The target is the phosphohistidine phosphatase SixA from Brumimicrobium.

Target sequence: MKLYLLRHGEAYDSSSTGKDFDRELTDHGVEQVNQIKKRLENEASEAEFCVFCSSASRTKQTYEIIAPSLSISSISFLKEMYLADHTYMLNFLWNNEHQDDTVLLIGHNNGLSDLASYLLDQKIVLPTSGLLIIDFPELKNLSDIGLGTGVEVSKCFPE

Starting minibinder: MEEKFIKIFEKALEQFKKEFPEFDEEVEKELEKAFEEFLKQGEGDADDLIEFMYQKHKKILRRR

Folding the sequences together gives this model.
Amino acid sequence: MKLYLLRHGEAYDSSSTGKDFDRELTDHGVEQVNQIKKRLENEASEAEFCVFCSSASRTKQTYEIIAPSLSISSISFLKEMYLADHTYMLNFLWNNEHQDDTVLLIGHNNGLSDLASYLLDQKIVLPTSGLLIIDFPELKNLSDIGLGTGVEVSKCFPE
Amino acid sequence: MEEKFIKIFEKALEQFKKEFPEFDEEVEKELEKAFEEFLKQGEGDADDLIEFMYQKHKKILRRR
């Protein structure tokens, strides 16, 4: 059973509205996410993806770029994922019913890095557009994930 | 102290004052302390700083 963690690409440090929620990807951020798109085209399994994405502009744009490379059974844009901490994301994963689909979270730091660090029981820092793939070989569903239950399968940290 | 991060921090503070009516001297001091912590860690990009500041602001408001 696998969990995909993806941090949004590089974003401008301000937005036209002034709000952080509305910051958009830079050209470099788009290039970073295109590297992830290519990685997923080559390495994505035959799995169906259940995607949970922060509703911020930069995370939505990240999703839109990679979505054509995935077989997606569902997509949810969640305001609750906007700048969520790892405790919230753990509870989210524990309490959501998954139909054996691979789960992809698209979000922000530090929550994503802290979540990865907890699941792998080692320090992980995701850069912008960082993709981390975690497997849980001894677990049957995400309701059982906990400290150190994951193993890193793959990562792609574009420059 | 990185000059790039100082400019980003100052710009973000100006936006906080504009975006959040509850912004006051206590909030500003807490965010300045958070910025010093970020610099001491020695890692991260502009997105990391901005996201860190927004998360700290969220926590400050929760304590009120």
């Amino acid at each position: 059973m696998k969990l995909y963690l993806l941090r949004h690409g590089e974003a401008y440090d301000s937005s036209s509205t002034g709000k952080d929620f509305d910051r958009e990807l830079t050209d470099h951020g788009v290039e970073q996410v295109n590297q992830i798109k290519k990685r997923l085209e080559n390495e994505a399994s035959e799995a169906e993806f259940c995607v949970f994405c922060s509703s911020a502009s930069r995370t939505k744009q990240t999703y839109e770029i990679i979505a054509p490379s995935l077989s997606i059974s569902s997509i949810s844009f969640l305001k609750e994922m906007y700048l969520a901490d790892h405790t919230y994301m753990l509870n989210f994963l524990w309490n959501n019913e998954h139909q054996d689909d691979t789960v992809l979270l698209i979000g922000h730091n530090n929550g994503l890095s802290d979540l990865a660090s907890y699941l792998l029981d080692q320090k992980i820092v995701l850069p912008t557009s960082g993709l981390l793939i975690i497997d849980f070989p001894e677990l049957k569903n995400l309701s059982d994930i906990g400290l150190g239950t994951g193993v890193e399968v793959s990562k792609c940290f574009p420059e | 102290m990185e000059e790039k991060f100082i400019k980003i921090f100052e710009k973000a503070l100006e936006q906080f004052k504009k975006e959040f009516p509850e912004f006051d001297e206590e909030v500003e001091k807490e965010l300045e302390k958070a910025f010093e912590e970020f610099l001491k860690q020695g890692e991260g990009d502009a997105d990391d700083l901005i996201e860190f500041m927004y998360q700290k602001h969220k926590k400050i408001l929760r304590r009120r």

The structures here were modeled rather than measured, so every effect on binding is a prediction.

The first trial put glutamate in place of the binder's Gln15, and its predicted affinity came out behind the starting design's. In the first helix, Gln15 had rested against the target's Gly18 and hydrogen-bonded to its backbone. Glutamate only grazed Ser14 and Gly18, perhaps because it lacks the amide's hydrogen-bond donor. The starting design remained the baseline.

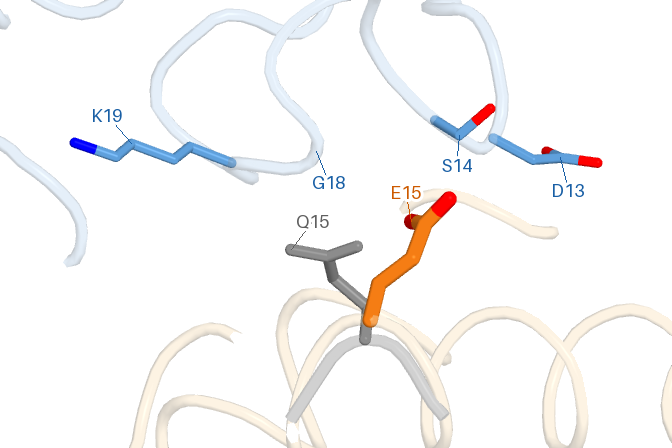
Glutamate in place of Gln15 near the target's Ser14 and Gly18, with the old side chain gray, the new one orange and target residues blue. Dashes in these pictures mark polar contacts in a single prediction; the text counts only contacts that most of the models share.

Tyrosine in place of Gln55, in the third helix, made the design a better predicted binder than the baseline. Glutamine had hydrogen-bonded to the backbone of the target's Leu83 and Asn110, whereas tyrosine lay against Asp85 and Asn110. The ring's broad surface apparently outweighed those bonds, even though the binder's Asp45 now sat near the like-charged target Glu10. This became the baseline.

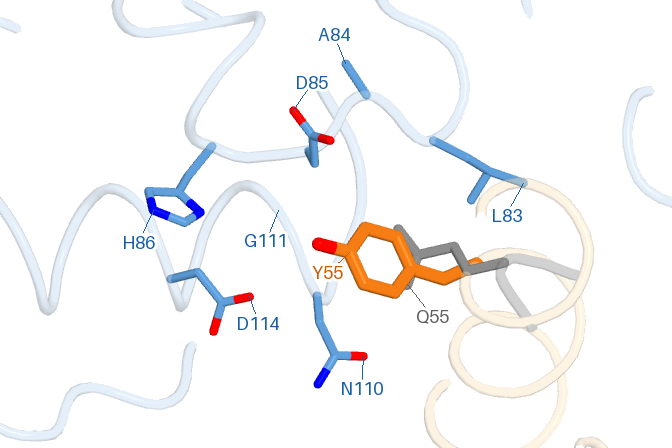
Tyrosine in place of Gln55, with the target's Leu83, Asp85 and Asn110.

The next trial combined valine in place of Asp47, alanine in place of Glu51 and tyrosine in place of Lys58. This binder was predicted to stick far worse than the baseline, and it could not be placed reliably on the target. All three positions lie in the third helix. Asp47 had formed a salt bridge with the target's Arg23, while Glu51 had bridged to Arg7 and Arg58 and hydrogen-bonded to His8 and His108. Lys58 had bonded to the backbone of Tyr82 and Leu83. Stripping acids from such a basic site is a plausible cause, though no single substitution can be blamed.

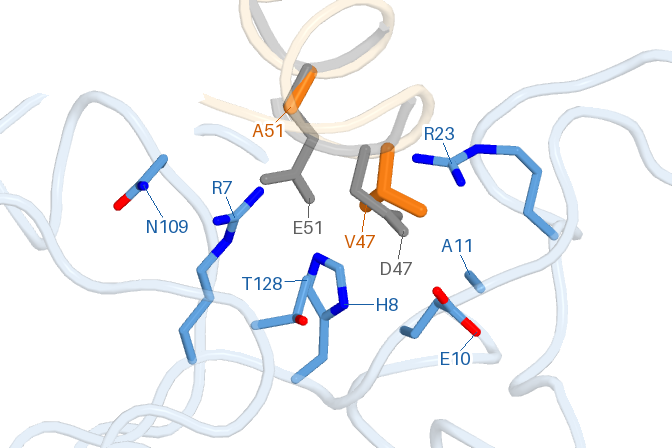
Alanine in place of Glu51 and valine in place of Asp47, laid onto the baseline's pose near the target's Arg7, His8 and Arg23.

After proline in place of Ala46, methionine in place of Ile50 and glutamine in place of Glu51, predicted affinity was far lower, again without a trustworthy bound structure. Ala46 had only brushed the target's Asp13, and Ile50 had leaned on Asp13 and Arg23. Glutamine keeps glutamate's size but loses the charge that paired with the arginines. Proline could also have disturbed the helix, so the cause stayed uncertain.

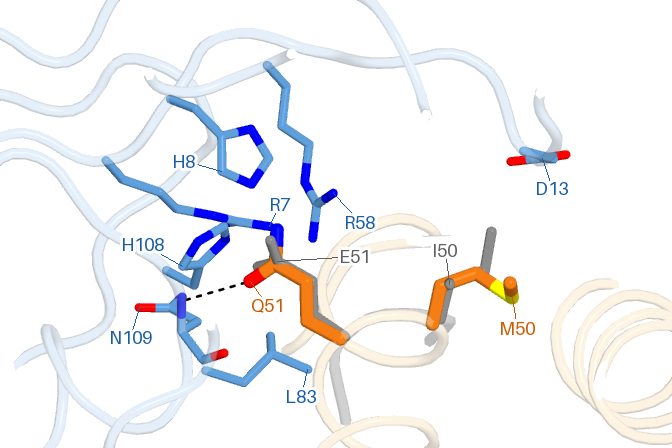
Glutamine in place of Glu51 and methionine in place of Ile50, with the target's Arg7, Asp13 and Arg58.

Together, aspartate in place of Glu19, glutamine in place of Asp48 and arginine in place of Tyr55 made the modeled binder stick far less tightly. No dependable binding arrangement emerged. Glu19 had hardly reached the target's Lys19, but Asp48 had a salt bridge to Arg7, and Tyr55 had covered Asp85 and Asn110. Losing the acid, the ring or both could have been responsible.

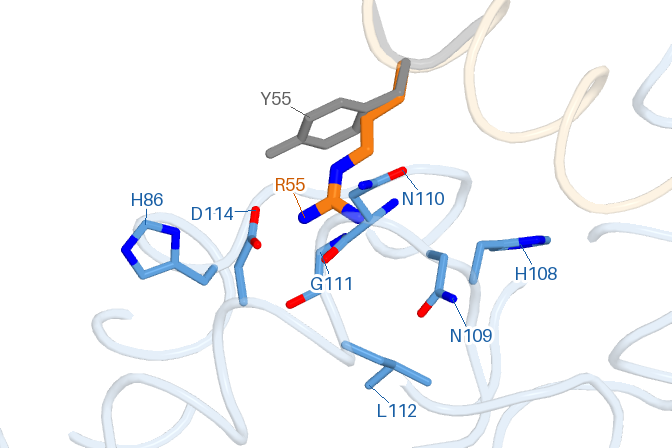
Arginine in place of Tyr55, laid onto the baseline's pose near the target's Asn110 and Asp114.

With phenylalanine in place of Tyr55, the binder was expected to bind about as before. It met the same target residues, Asp85 and Asn110, which suggests that the ring mattered more than the hydroxyl. The baseline kept tyrosine.

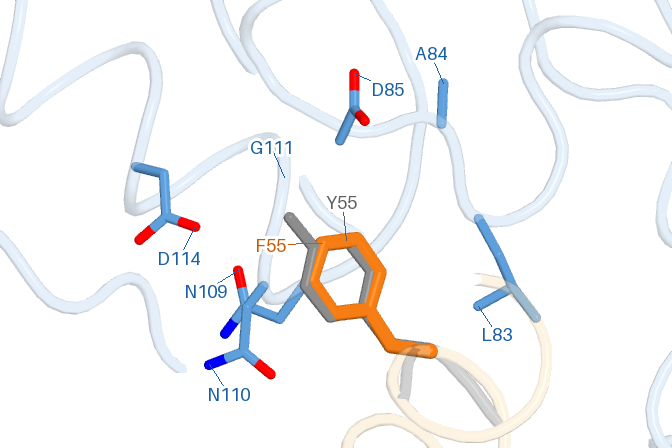
Phenylalanine in place of Tyr55, with the target's Asp85 and Asn110.

The variant with leucine in place of Ile50 came out far ahead of the baseline in predicted affinity. Both side chains lay against the target's Asp13 and Arg23, so the contacts alone do not explain the gain. Leucine branches farther from the backbone and generally suits helices better, which may have improved the fit or steadied the third helix. It joined the baseline.

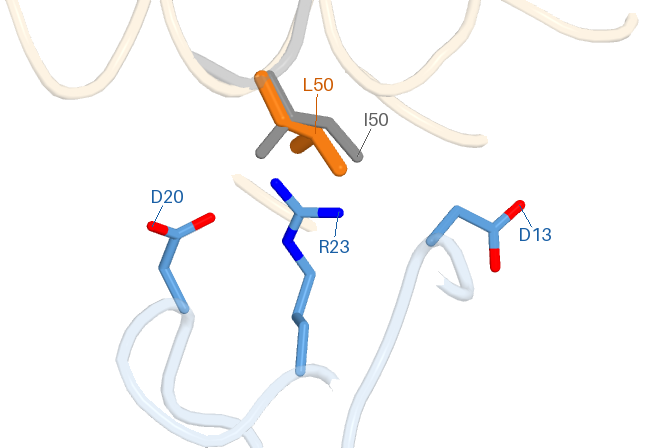
Leucine in place of Ile50, with the target's Asp13, Asp20 and Arg23.

Asparagine in place of Gln15, alanine in place of Glu19 and glutamate in place of Lys58 gave a far poorer predicted binder, whose position on the target was uncertain. Gln15 had touched the target's Gly18, Glu19 had skimmed Lys19, and Lys58 had hydrogen-bonded to the backbone of Tyr82. Glutamate cannot donate such a bond as lysine does, but this trial could not separate that loss from the other changes.

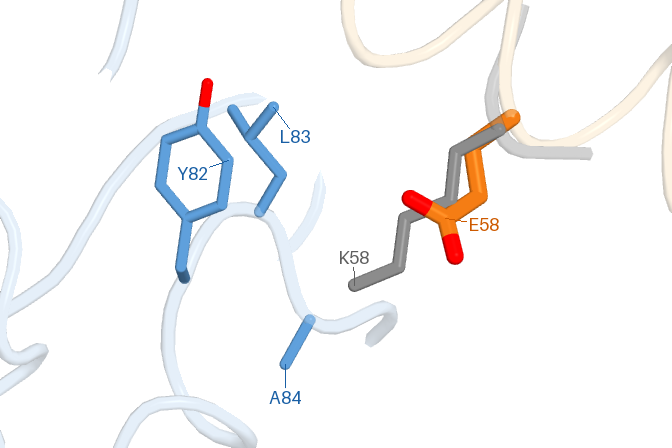
Glutamate in place of Lys58, laid onto the baseline's pose near the target's Tyr82 and Leu83.

The binder bearing glycine in place of Asp47 was predicted to stick worse than the baseline. Aspartate had nestled against the target's His8, Ala11 and Thr128, bonded to the Ala11 backbone and paired with Arg23. Glycine kept no lasting contact, and the binder's Ile8 also slipped away from the target's Asp13. This single substitution suggests that Asp47 helped anchor the interface, although glycine may also have loosened the helix.

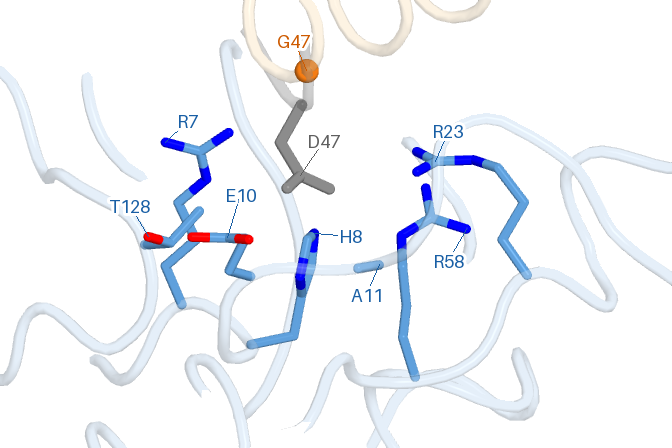
Glycine in place of Asp47, with the target's His8, Ala11, Arg23 and Thr128.

After lysine in place of Arg62, near the binder's C-terminus, computed affinity was about the same. Each formed a salt bridge with the target's Asp85, so either positive side chain seemed adequate. The baseline was unchanged.

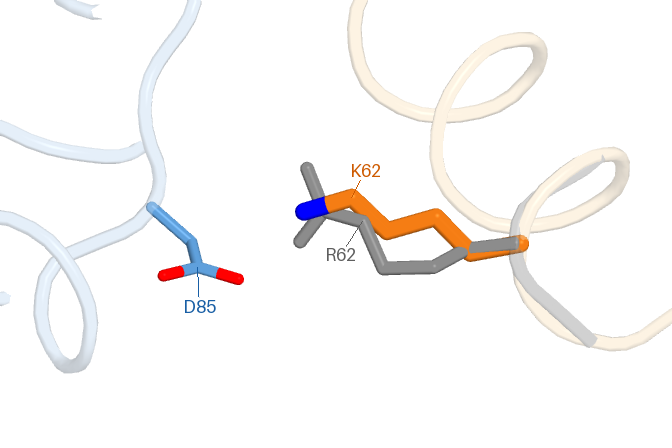
Lysine in place of Arg62, with the target's Asp85.

Lysine in place of Glu14, glutamate in place of Gln15 and asparagine in place of Glu51 together made the binder stick less tightly in the model. Position 14 stayed off the target, and position 15 nearly lost touch with Gly18. Asn51 retained contact with the target's Leu83 and the Asn109 backbone, but gave up the links to Arg7, Arg58, His8 and His108. New salt bridges, from the binder's Asp45 and Asp47 to Arg7 and from its Glu43 to the target's Lys123, apparently did not compensate. A short, neutral side chain seems a poor match for this pocket, though Glu15 may have shared the cost.

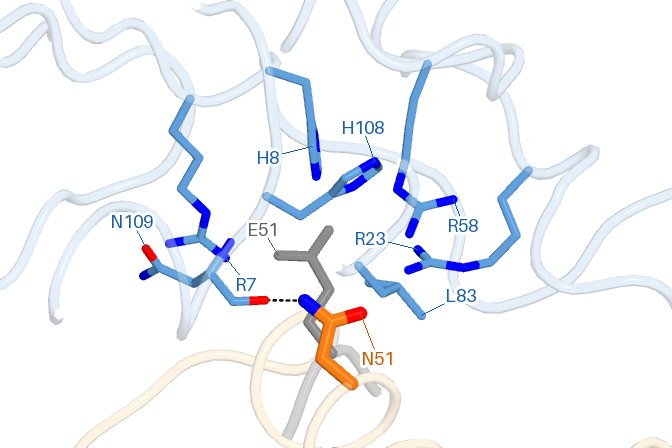
Asparagine in place of Glu51, with the target's Arg7, His8, Arg58 and His108.

With glutamate in place of Gln15 on its own, now alongside Leu50 and Tyr55, the binder was expected to bind more loosely than the baseline. Both side chains rested on the target's Gly18, leaving the drop without a clear explanation. Glutamine stayed.

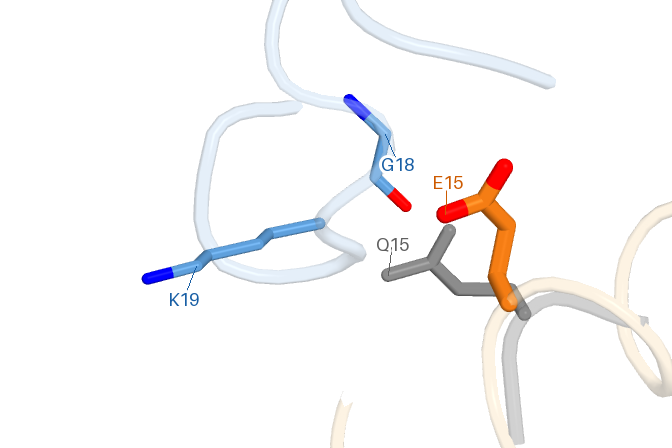
Glutamate in place of Gln15, with the target's Gly18 and Lys19.

The predicted affinity with leucine in place of Ile8 came out about even with the baseline's. From the first helix, either residue lay against the target's Asp13, suggesting little preference between the two shapes. The binder's Gln15 gained a hydrogen bond to the Gly18 backbone without evident benefit, and isoleucine was kept.

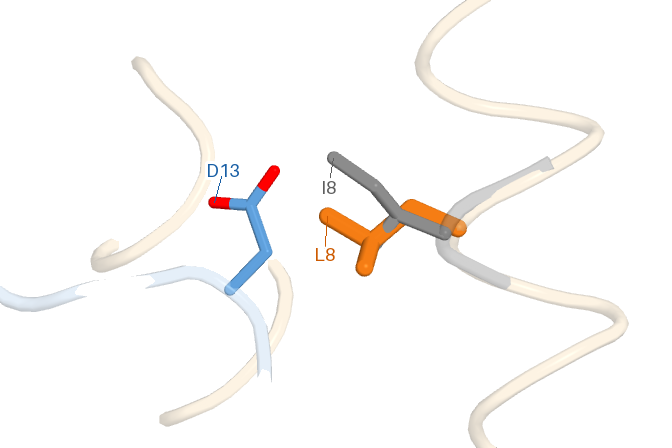
Leucine in place of Ile8, with the target's Asp13.

Relative to the baseline, arginine in place of Ala46 made a poorer predicted binder. Where alanine had barely reached the target's Asp13, arginine pressed against both Tyr12 and Asp13, but formed no salt bridge. The added contact may not have repaid the cost of confining a long, charged side chain.

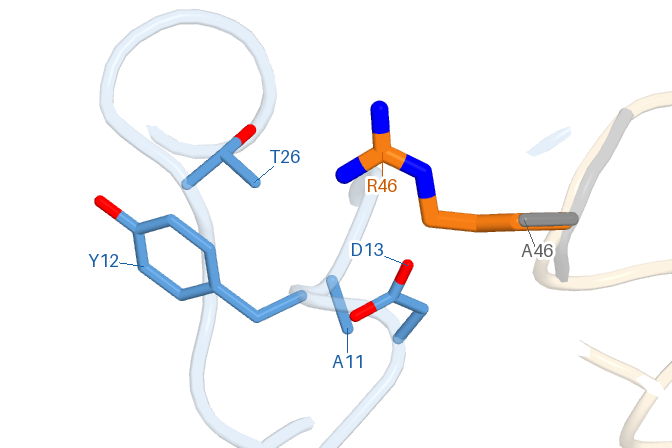
Arginine in place of Ala46, with the target's Tyr12 and Asp13.

The binder carrying glutamine in place of Lys59 was also predicted to stick worse than the baseline. Lysine had made no persistent target contact, and glutamine only brushed Asp85. Elsewhere, the binder's Ile8 lost its contact with the target's Asp13, and Asp47 lost its contact with His8. A subtle shift of the binder, or weaker long-range attraction to Asp85, might account for the result.

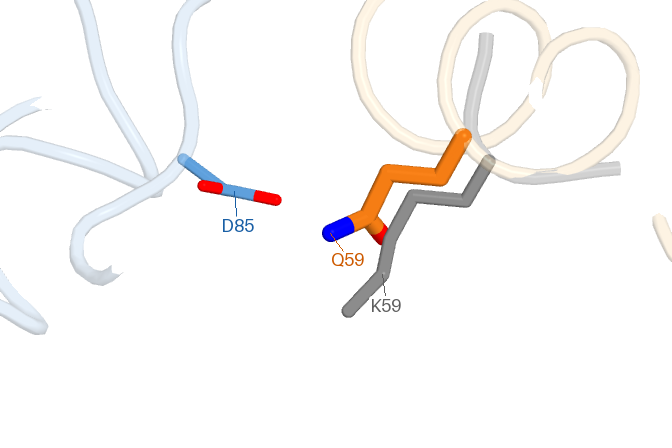
Glutamine in place of Lys59, with the target's Asp85.

After methionine in place of Lys11, isoleucine in place of Met53 and lysine in place of Arg62, predicted affinity was higher. Position 11 still only grazed the target's Ser14, position 53 stayed off the interface, and position 62 lost its salt bridge to Asp85. Meanwhile, the binder's Lys4 gained a salt bridge to the target's Asp13, and the Asp47 backbone bonded to Arg7. Lys62 alone had made little difference, so the benefit probably involved the other substitutions or the combination, perhaps by adjusting how the helices sat. All three entered the baseline.

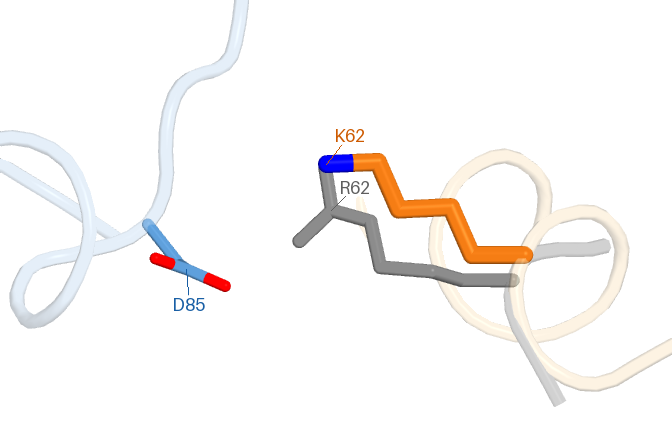
Lysine in place of Arg62, with the target's Asp85.

On this background, glutamate in place of Gln15 left the binder sticking about as before in the model. It traded contact with the target's Gly18 for contact with Lys19 and a hydrogen bond to the Asp20 backbone, while the binder's Met11 settled against Ser14. These contacts may have offset the penalty seen earlier, suggesting that a substitution's effect depends on its surroundings. The baseline kept glutamine.

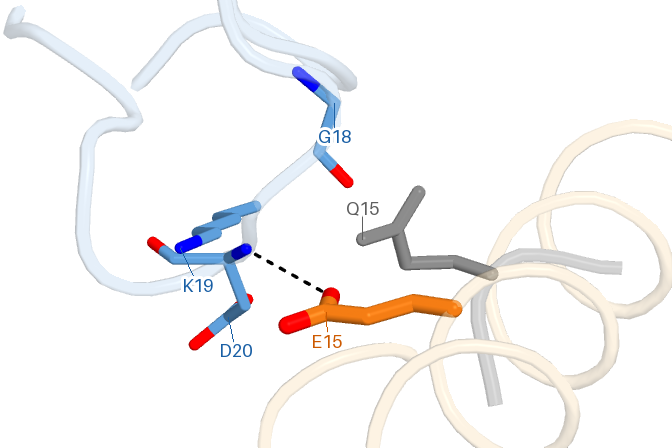
Glutamate in place of Gln15, with the target's Gly18, Lys19 and Asp20.

The best design therefore carried Met11, Leu50, Ile53, Tyr55 and Lys62. It had a confidently modeled interface and was predicted to bind far better than the starting design.

Final minibinder: MEEKFIKIFEMALEQFKKEFPEFDEEVEKELEKAFEEFLKQGEGDADDLLEFIYYKHKKILKRR

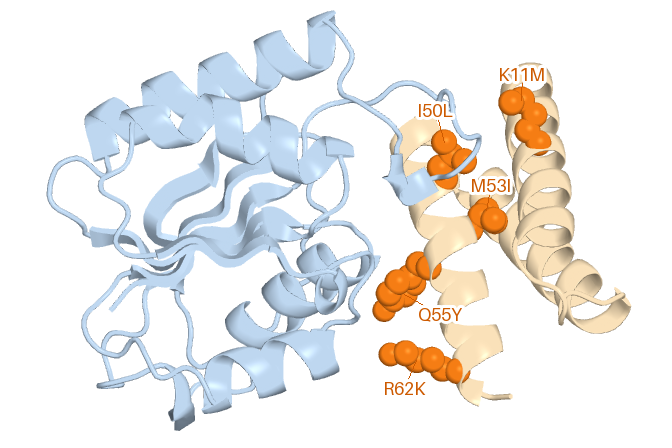
The final complex, with the target pale blue, the binder pale orange and the side chains that differ from the start as orange spheres.

For this target, the predictions favor a third helix that presents the acids Asp47, Asp48 and Glu51 to the basic site formed by the target's Arg7, Arg23, Arg58, His8 and His108. Every variant that removed one of these acids was predicted to bind worse, although only Asp47 was changed alone. Around them, the models favor leucine at binder position 50 against the target's Asp13 and Arg23, and an aromatic ring at 55 against Asp85 and Asn110. The binder's Tyr54, never varied, rested on the target's Asp20, and its Lys58, replaced only in combinations, bonded to the Tyr82 backbone.

The first helix added support through Lys4 and either isoleucine or leucine at position 8, all facing the target's Asp13, and through Gln15 against Gly18. Position 62 accepted arginine or lysine. The predictions argue against neutralizing the central acids, placing arginine at 46 or swapping Lys59 for glutamine, and glutamate at 15 was at best neutral.